# An antibody Fv against a Micrococcales phosphate transport regulator

The target was a phosphate transport regulator from Micrococcales: MGFRLTPQDPTFYALFATSAQQLVEGARELTLLLGADADEREDILRRMHDIEAASDEATHEIIRRVAGSFVTPFDRADMHTLAIALEQCVDLMEAAVDLIVLYQVDEVLPRVAKQVEIISRMAELTVDAMPRMRSLKELGDYWVEVNRLENRANKQYRRMLADLFNVKKADPLTVMKHKDIIDALEATANGFEHVALTLEAIAVRES

The starting Fv, with its heavy chain (HC) and light chain (LC) each numbered sequentially: VH: EVQLQQSGPELVKPGASVKISCKASGYTSTDSYINWVKQSHGKNLEWIGLIRPNDGETRYNQKFKGKATLTVDKSSRTAYMELLSLTSEDSAVYYCARSVNQRGAFNVWGAGTTVTVSS VL: DIQMTQTTSSLSASLGDRVTISCRASQDVDNYLHWYQQKPDGTVNLLIFYAVVLKSGVPSRFSGSGSGTDYSLTISNLEQEDIATYFCQQTDSLPFTFGGGTKLEIK

The two are predicted to dock like this:
């Protein structure tokens, strides 16, 4: 073996771990937002922008390293897809934060706290999965649990829609604001499932 | 910042009526709710009912139907509770409290109004 | 009516202690569970709403947990200002109901 790029090069796994850490940071800010006042909301939005910027930078670094490397730990297209999927989750959380602040919502819908808890658990599972990519066949518990959590999130979302649209004499603008917020949270949960499905597909391909 | 200012203490005779006020100050959404709560003699808090100021919709605890009547004056941003046919069991501190969602927490409380019914 | 039970009516603890106050609902209240502090002067403040959400301005030493029928309020690093009576409340179903309260005293 004359030349060997270090295939277990911690640089790629470290870059994915850095990207995934932004998911936990974003979910933490989203949690704080639920009880925040106007001044705290301004601080949270600023920190969420910084988290999105860090996520964007981590994604660009992964893509740049993939393009410049002769050997990668798994398929280049899969690495690109995974990097974008991780960044999309941060973008979706930022969109939810932005809507809550933009709409000047006095208080989110009651079940939103449960949705944010589910999103936080998905983020933690995703961060934990990144170093485990070295042993892809051992990730089955990860995508099974993320799928279970997404099913719970979807059930909560559907219940919030029913509650929101079955209120008598509801103000239509208020209904639209809350609907946009819960749509953004549902999209976020779907984004985490997409990451898990991406990892599952990579595991099948590499087996 | 929303604050709720309640009317002062009331000393009344059995069989009389009393009307307690709760005036909102600061920013108030028309989609909020004013709740009323009774606290008697170190006993548990009891929810009396709620009123939605924007349309006057009310919901009552069945226990207090016929005892309490909730109204609102939008122009003065004041909610009212009238207690009828007072007995010594109605002696208590009565709170008003705001919620944003009907099933939400009471995020702002008035200071309470003491009603004393004595012969 | 949903019955809310706080089995401990009075609790005595030292400054700096960690205290947990329990609340049990007679049926699943689906995290429509809130915690209030009533100071000795009668002032009532919201601490925790939807079981786990800390209200703005409430110290981070307060936290809520639980689900279904069993809920808890935890105060870490107890301070003198925490002398109060603590009430849980459900808003899942009408009529809204409160627990009997837990009076917290400092030794």
């Amino acid at each position: 073996m004359g030349f060997r790029l270090t295939p277990q090069d911690p640089t790629f796994y470290a870059l994915f771990a850095t990207s995934a850490q932004q998911l936990v940071e974003g979910a933490r800010e989203l949690t704080l937002l639920l009880g925040a006042d106007a001044d705290e909301r301004e601080d949270i939005l600023r920190r969420m922008h910084d988290i999105e910027a860090a996520s964007d930078e981590a994604t660009h670094e992964i893509i740049r390293r993939v393009a410049g490397s002769f050997v990668t730990p798994f398929d280049r297209a899969d690495m690109h897809t995974l990097a974008i999927a991780l960044e999309q989750c941060v973008d979706l959380m930022e969109a939810a934060v932005d809507l809550i602040v933009l709409y000047q919502v006095d208080e989110v819908l009651p079940r939103v706290a449960k949705q944010v808890e589910i999103i936080s658990r998905m983020a933690e599972l995703t961060v934990d999965a990144m170093p485990r990519m070295r042993s892809l066949k051992e990730l089955g518990d990860y995508w099974v649990e993320v799928n279970r959590l997404e099913n719970r999130a979807n059930k909560q979302y559907r219940r919030m829609l029913a509650d929101l649209f079955n209120v008598k004499k509801a103000d239509p603008l208020t209904v639209m604001k809350h609907k946009d917020i819960i749509d953004a949270l549902e999209a976020t949960a779907n984004g985490f499932e997409h990451v898990a499905l991406t990892l599952e597909a990579i595991a099948v391909r590499e087996s | 910042e929303v604050q709720l200012q309640q009317s002062g203490p009331e000393l009344v005779k059995p069989g009389a009526s009393v009307k307690i006020s709760c005036k909102a100050s600061g920013y108030t959404s028309t989609d909020s709710y004013i709740n009323w709560v009774k606290q008697s003699h170190g006993k548990n808090l009891e929810w009396i009912g709620l009123i939605r100021p924007n349309d006057g919709e009310t919901r009552y605890n069945q226990k207090f139907k016929g005892k309490a009547t909730l109204t609102v004056d939008k122009s003065s941003r004041t909610a009212y509770m009238e207690l009828l046919s007072l007995t010594s069991e109605d002696s208590a501190v009565y709170y008003c409290a705001r919620s944003v969602n009907q099933r939400g927490a009471f995020n702002v409380w008035g200071a309470g109004t003491t009603v004393t019914v004595s012969s | 009516d949903i019955q809310m039970t706080q089995t401990t009516s009075s609790l005595s603890a030292s400054l700096g202690d960690r205290v947990t106050i329990s609340c049990r609902a007679s049926q699943d209240v689906d995290n429509y569970l809130h915690w209030y502090q009533q100071k000795p002067d009668g002032t009532v403040n919201l601490l925790i709403f939807y079981a786990v959400v800390l209200k703005s301005g409430v110290p981070s030493r307060f936290s809520g947990s639980g689900s279904g029928t069993d809920y808890s309020l935890t105060i870490s690093n107890l301070e003198q200002e925490d002398i109060a009576t603590y009430f849980c409340q459900q808003t899942d179903s009408l009529p809204f109901t409160f627990g009997g309260g837990t009076k917290l005293e400092i030794k």

Every structure and binding outcome here was computed, and none was measured.

## 1. LC N31S/Y32L

Our first mutant, LC N31S/Y32L, was predicted to bind the target far more tightly than the starting design. Both edits sat in CDR-L1. The serine, like the asparagine before it, only grazed target K114, and it also brushed E117. The leucine kept the tyrosine's contact with target P110 and added one with R111.

Around them, LC D92 gained a salt bridge to target R111, LC D30 a hydrogen bond to Q156, and HC R103 a contact with P110. The loop may have settled better against this basic patch, but we could not credit either edit alone. The pair became the parent sequence, the best design so far and the base for the next edit.

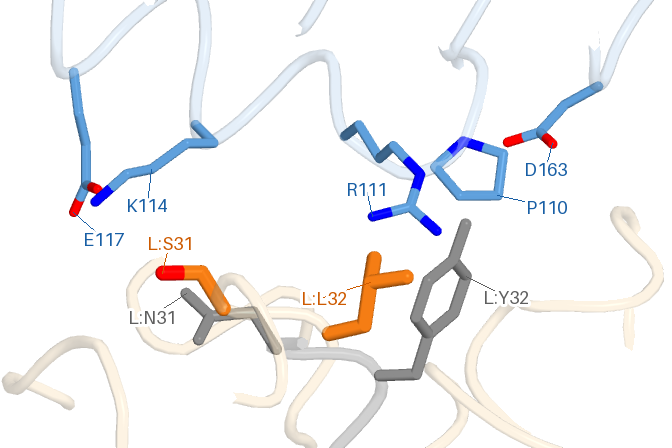
LC N31S/Y32L near target P110, R111, K114, E117 and D163, with old side chains in gray, new ones in orange and target residues in blue. Throughout, dashed lines are the polar contacts of just the one model drawn; the text goes by what most predictions agree on, which may be fewer bonds.

## 2. LC D30I

The predicted effect of LC D30I, judged against the parent sequence, was a reduction in binding. This CDR-L1 aspartate had made a salt bridge with target R111 and a hydrogen bond with Q156. Isoleucine could make neither and merely skimmed R111. The LC D92 salt bridge and the HC R103 contact with target P110 went too. A charged, polar patch was probably a poor home for a hydrocarbon side chain, and the aspartate stayed.

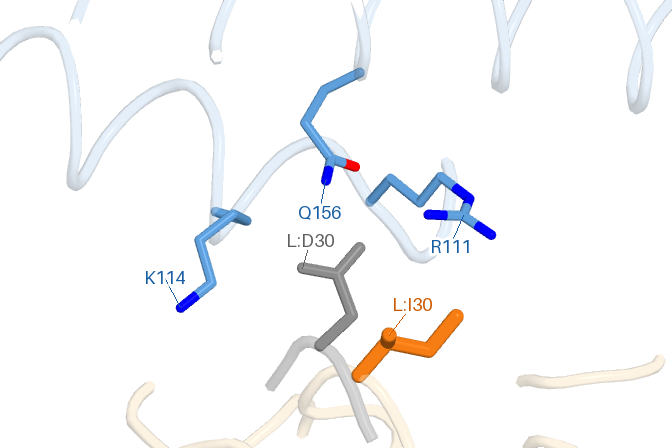
LC D30I beside target R111, K114 and Q156.

## 3. HC N101W

With HC N101W, in CDR-H3, the modeled affinity climbed. The asparagine had hydrogen-bonded to target E107 and the backbone of V108, and rested against P110. Tryptophan bonded to the backbone of both E107 and V108, and lay against those residues as well as L109, P110, L164, T174 and H178.

Think of what tryptophan offers: a broad ring system for burying nonpolar surface, along with a hydrogen-bond donor. It seemed to fill a largely hydrophobic site that asparagine was too small to cover. This edit joined the parent sequence.

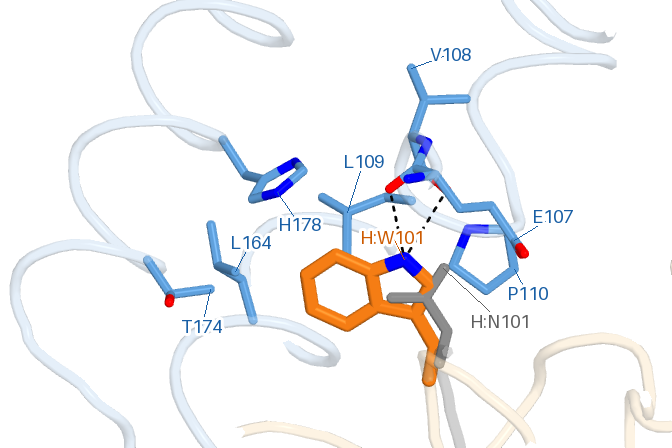
HC N101W among target E107, V108, L109, P110, L164, T174 and H178.

## 4. LC S31N

From LC S31N, which restored the original CDR-L1 residue, no effect on affinity was expected. Serine had only glanced off target K114, whereas asparagine leaned on it and hydrogen-bonded to E117. So why no gain? Exposed polar groups can bond to water about as well as to each other, which may have been the case here. The parent sequence kept its serine.

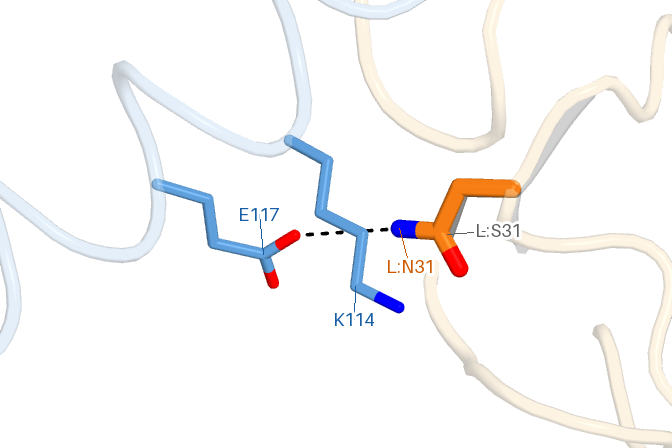
LC S31N next to target K114 and E117.

## 5. HC A105K

When HC A105K was modeled, the stability of the complex was essentially unaffected. The CDR-H3 alanine had hardly reached target E107, and lysine formed a salt bridge with it. Meanwhile, HC W101 lost touch with target T174, and LC S56 lost its backbone hydrogen bond to G35 and its packing against D37. Those losses may have canceled the value of the new charge pair. The lysine was not carried forward.

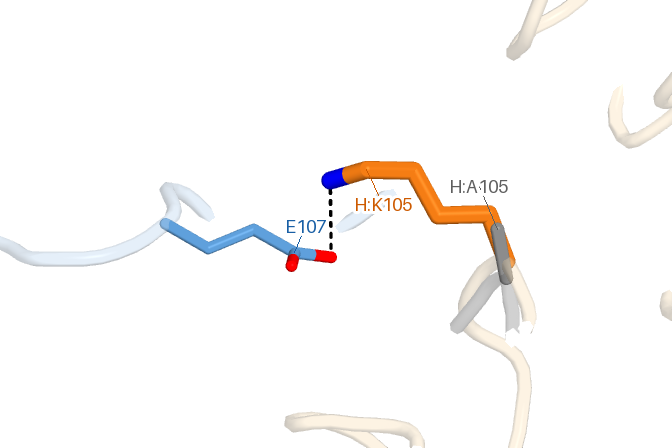
HC A105K and target E107.

## 6. LC F49D

The LC F49D mutant was predicted to gain affinity for the target. This framework phenylalanine, just before CDR-L2, had rested on target G35. Aspartate gave up that contact and put a negative charge near target E107, which we would ordinarily count against it.

HC N107 did gain a hydrogen bond to target E107, but LC Y50 lost its own, and HC W101 stopped packing against E107 and T174. Removing the ring may have let the neighbors rearrange, though the contacts did not really explain the improvement. The edit entered the parent sequence.

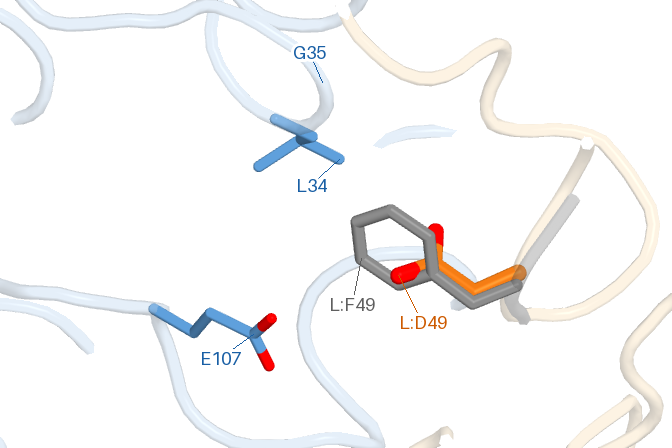
LC F49D near target L34, G35 and E107.

## 7. HC R52K/W101S

As for HC R52K/W101S, it was predicted to bind far more loosely than the parent sequence. In CDR-H2, arginine had hydrogen-bonded to the backbone of target K168, while the shorter lysine only brushed V167 and K168. In CDR-H3, serine kept the contact with target P110 but gave up the tryptophan's backbone hydrogen bonds and its packing against V108, L109, L164 and H178. Either loss could have mattered, and this mutant could not separate them. Both edits were dropped.

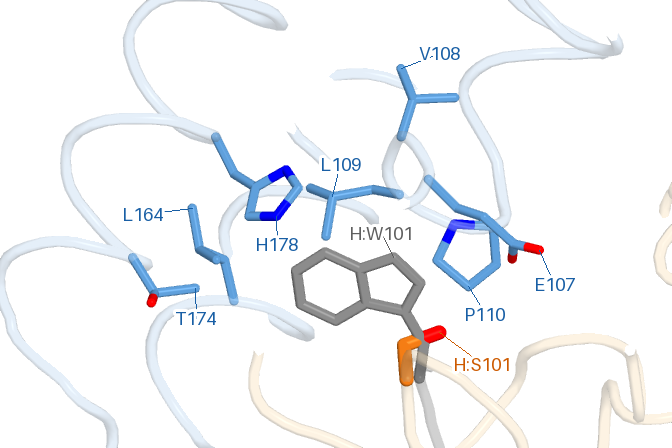
HC W101S with target E107, V108, L109, P110, L164, T174 and H178.

## 8. LC Y50I/L54G

Against the parent sequence, the computed effect of LC Y50I/L54G was weaker binding. Both edits lay in CDR-L2. Isoleucine met target P110 and A113 just as tyrosine had, and glycine, like leucine, was only fleetingly near G35. Elsewhere, LC S56 lost contact with target A36, and HC D55 picked up K169.

Such small shifts gave no clear explanation. Losing the flat ring might have worsened the fit, or glycine might have loosened the loop. We kept neither edit.

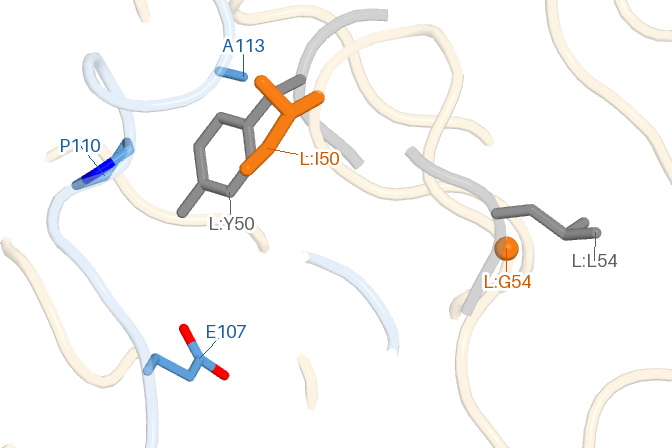
LC Y50I/L54G near target E107, P110 and A113.

## 9. HC E57R

Where HC E57R was made, predicted affinity was preserved. The CDR-H2 glutamate had made only marginal contact with target K168. Arginine lay against that lysine, but also brought positive charge close to both K168 and K169, and LC L32 lost its contact with target R111. Added packing and repulsion may have balanced, or this position may simply have mattered little. The parent sequence was unchanged.

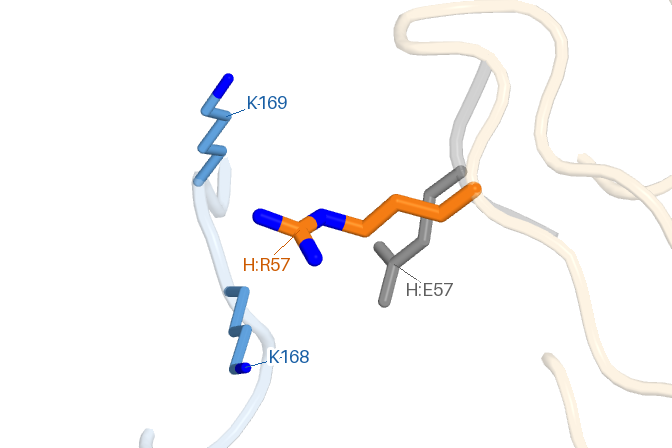
HC E57R beside target K168 and K169.

## 10. HC S29A

For HC S29A, the prediction was no real effect on affinity. This CDR-H1 serine had only skirted target D106, and alanine made no lasting contact at all. The hydroxyl apparently contributed little out on the rim of the interface, and the edit was not adopted.

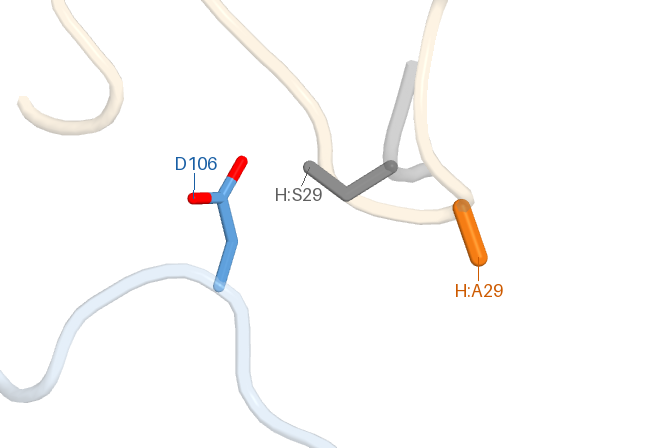
HC S29A near target D106.

## 11. LC D30I

When LC D30I was modeled again, now alongside HC W101 and LC D49, the complex was destabilized. Here the aspartate had formed salt bridges with target R111 and R159 and a hydrogen bond with Q156. Isoleucine only grazed those residues and K114. Seeing the same result in a different background strengthened the inference that this basic patch favored an acidic partner. The aspartate stayed.

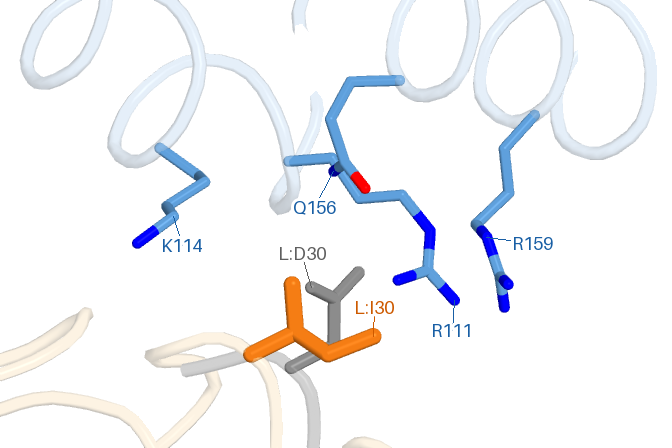
LC D30I among target R111, K114, Q156 and R159.

## 12. LC S56A

The LC S56A mutant was expected to keep the affinity of the parent sequence. Removing this CDR-L2 hydroxyl cost the hydrogen bonds to target D37 and E40, and the contact with A36 also disappeared. Alanine still touched D37, however, and kept the backbone-to-backbone hydrogen bond with G35. The side-chain bonds therefore seemed dispensable, perhaps because they were exposed to water. With nothing gained, we retained serine.

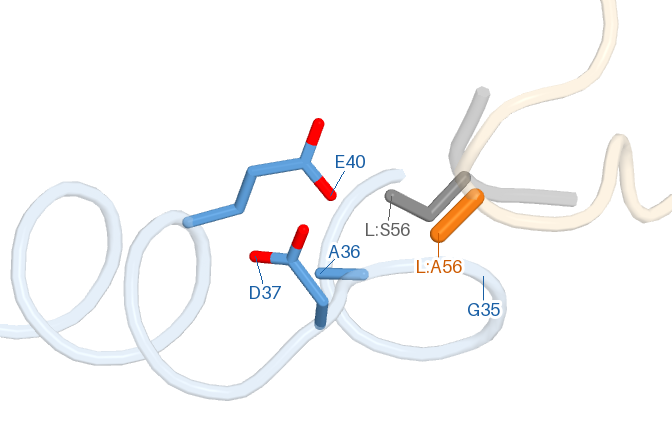
LC S56A with target G35, A36, D37 and E40.

## 13. HC W101S

On its own, HC W101S was predicted to loosen the binder's hold on the target. Serine again touched only target P110, leaving V108, L109, L164 and H178 uncovered and losing the backbone hydrogen bonds to E107 and V108. Like asparagine, it was probably too small and polar for the site.

The drop was less severe than with HC R52K/W101S, suggesting that the lysine had added a cost of its own. Tryptophan remained in the parent sequence.

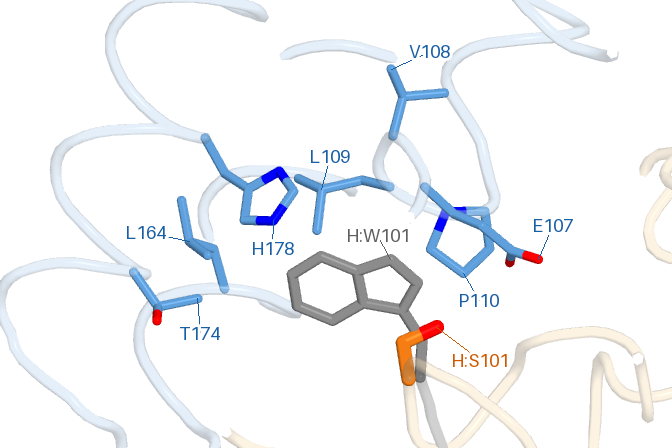
HC W101S among target E107, V108, L109, P110, L164, T174 and H178.

## 14. LC L32Y

The predicted effect of LC L32Y, a return to the original CDR-L1 residue, was an improvement over the parent sequence. Leucine had been lying against target R111, whereas tyrosine lay against P110, and aromatic rings often pack well on proline. LC Y50 took up contact with target R111, and HC D31 gained a hydrogen bond to T174, although it also approached the like-charged D171. The LC D30 bond to target Q156 and the LC D92 salt bridge to R111 were lost.

Remember that leucine had arrived as part of a large predicted gain. The better residue here may have depended on the edits made since, or leucine may never have been the source of that gain. Tyrosine went back into the parent sequence.

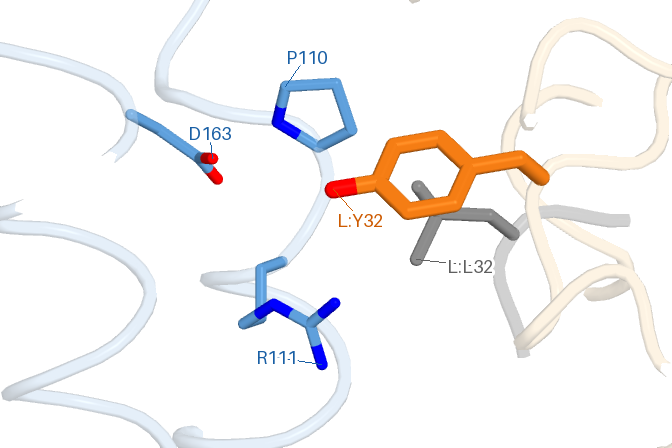
LC L32Y near target P110, R111 and D163.

## 15. LC Y50H

With LC Y50H, computed affinity slipped. The CDR-L2 tyrosine had spread across target P110, R111, A113 and K114. Histidine held on to P110 and A113 and added a hydrogen bond to the P110 backbone. LC S31 and LC Y32 gained hydrogen bonds to target K114 and R111, respectively, but HC D31 lost its bond to T174 and HC R103 its salt bridge to D163.

The smaller ring probably covered this stretch of helix less well, which would also fit the earlier isoleucine mutant. We kept tyrosine.

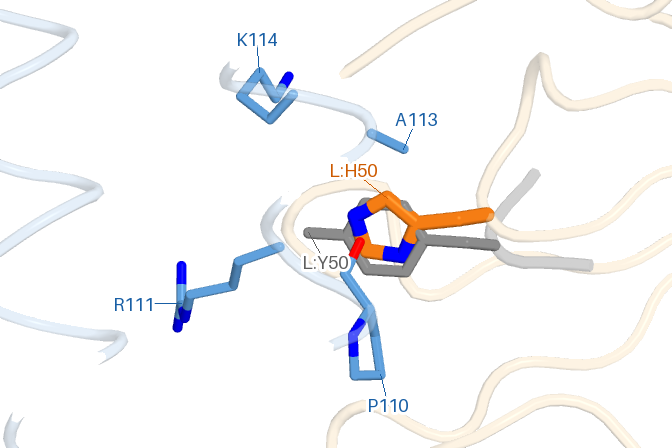
LC Y50H against target P110, R111, A113 and K114.

## 16. HC R52Q

HC R52Q was predicted to be detrimental to affinity. The CDR-H2 arginine had hydrogen-bonded to the backbone of target K168, and glutamine found no stable contact. A new contact between HC D55 and target K169 did not make up for it. Lysine had missed the same bond despite keeping the charge, so arginine's reach and guanidinium group were probably what counted. The edit was set aside.

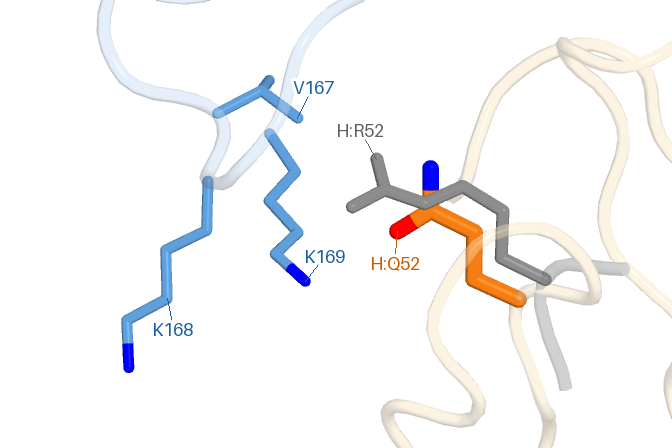
HC R52Q near target V167, K168 and K169.

## The best design and what this target wants

The best design was mutant 14, which carried HC N101W and LC N31S/F49D and was predicted, with a confidently modeled interface, to bind far better than the start: VH: EVQLQQSGPELVKPGASVKISCKASGYTSTDSYINWVKQSHGKNLEWIGLIRPNDGETRYNQKFKGKATLTVDKSSRTAYMELLSLTSEDSAVYYCARSVWQRGAFNVWGAGTTVTVSS VL: DIQMTQTTSSLSASLGDRVTISCRASQDVDSYLHWYQQKPDGTVNLLIDYAVVLKSGVPSRFSGSGSGTDYSLTISNLEQEDIATYFCQQTDSLPFTFGGGTKLEIK

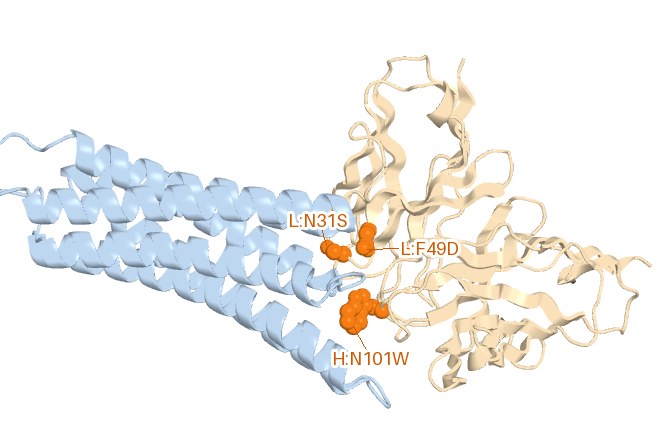
The whole final complex, with the target in pale blue, the binder in pale orange and side chains that differ from the start as orange spheres.

So what should you take away? The predictions favored a large aromatic side chain at HC 101, where tryptophan covered target V108, L109, P110, L164 and H178 and bonded to the backbone. They favored aspartate at LC 30, facing target R111, K114 and R159, and arginine at HC 52, reaching the K168 backbone. Tyrosines at LC 32 and LC 50 suited the surface around target P110 in the final setting. Aspartate also outdid phenylalanine at LC 49, for reasons that remained unclear.

The target's acidic D106 and E107 were held by HC R98, HC V100, HC N107 and LC K55, though none of these was varied. The edits tried at HC 29, HC 57, HC 105, LC 31 and LC 56 made little predicted difference on their own, even when they added a hydrogen bond or salt bridge.

The predictions argued against a small polar residue at HC 101, a hydrophobic one at LC 30, and shorter replacements for HC R52 or LC Y50.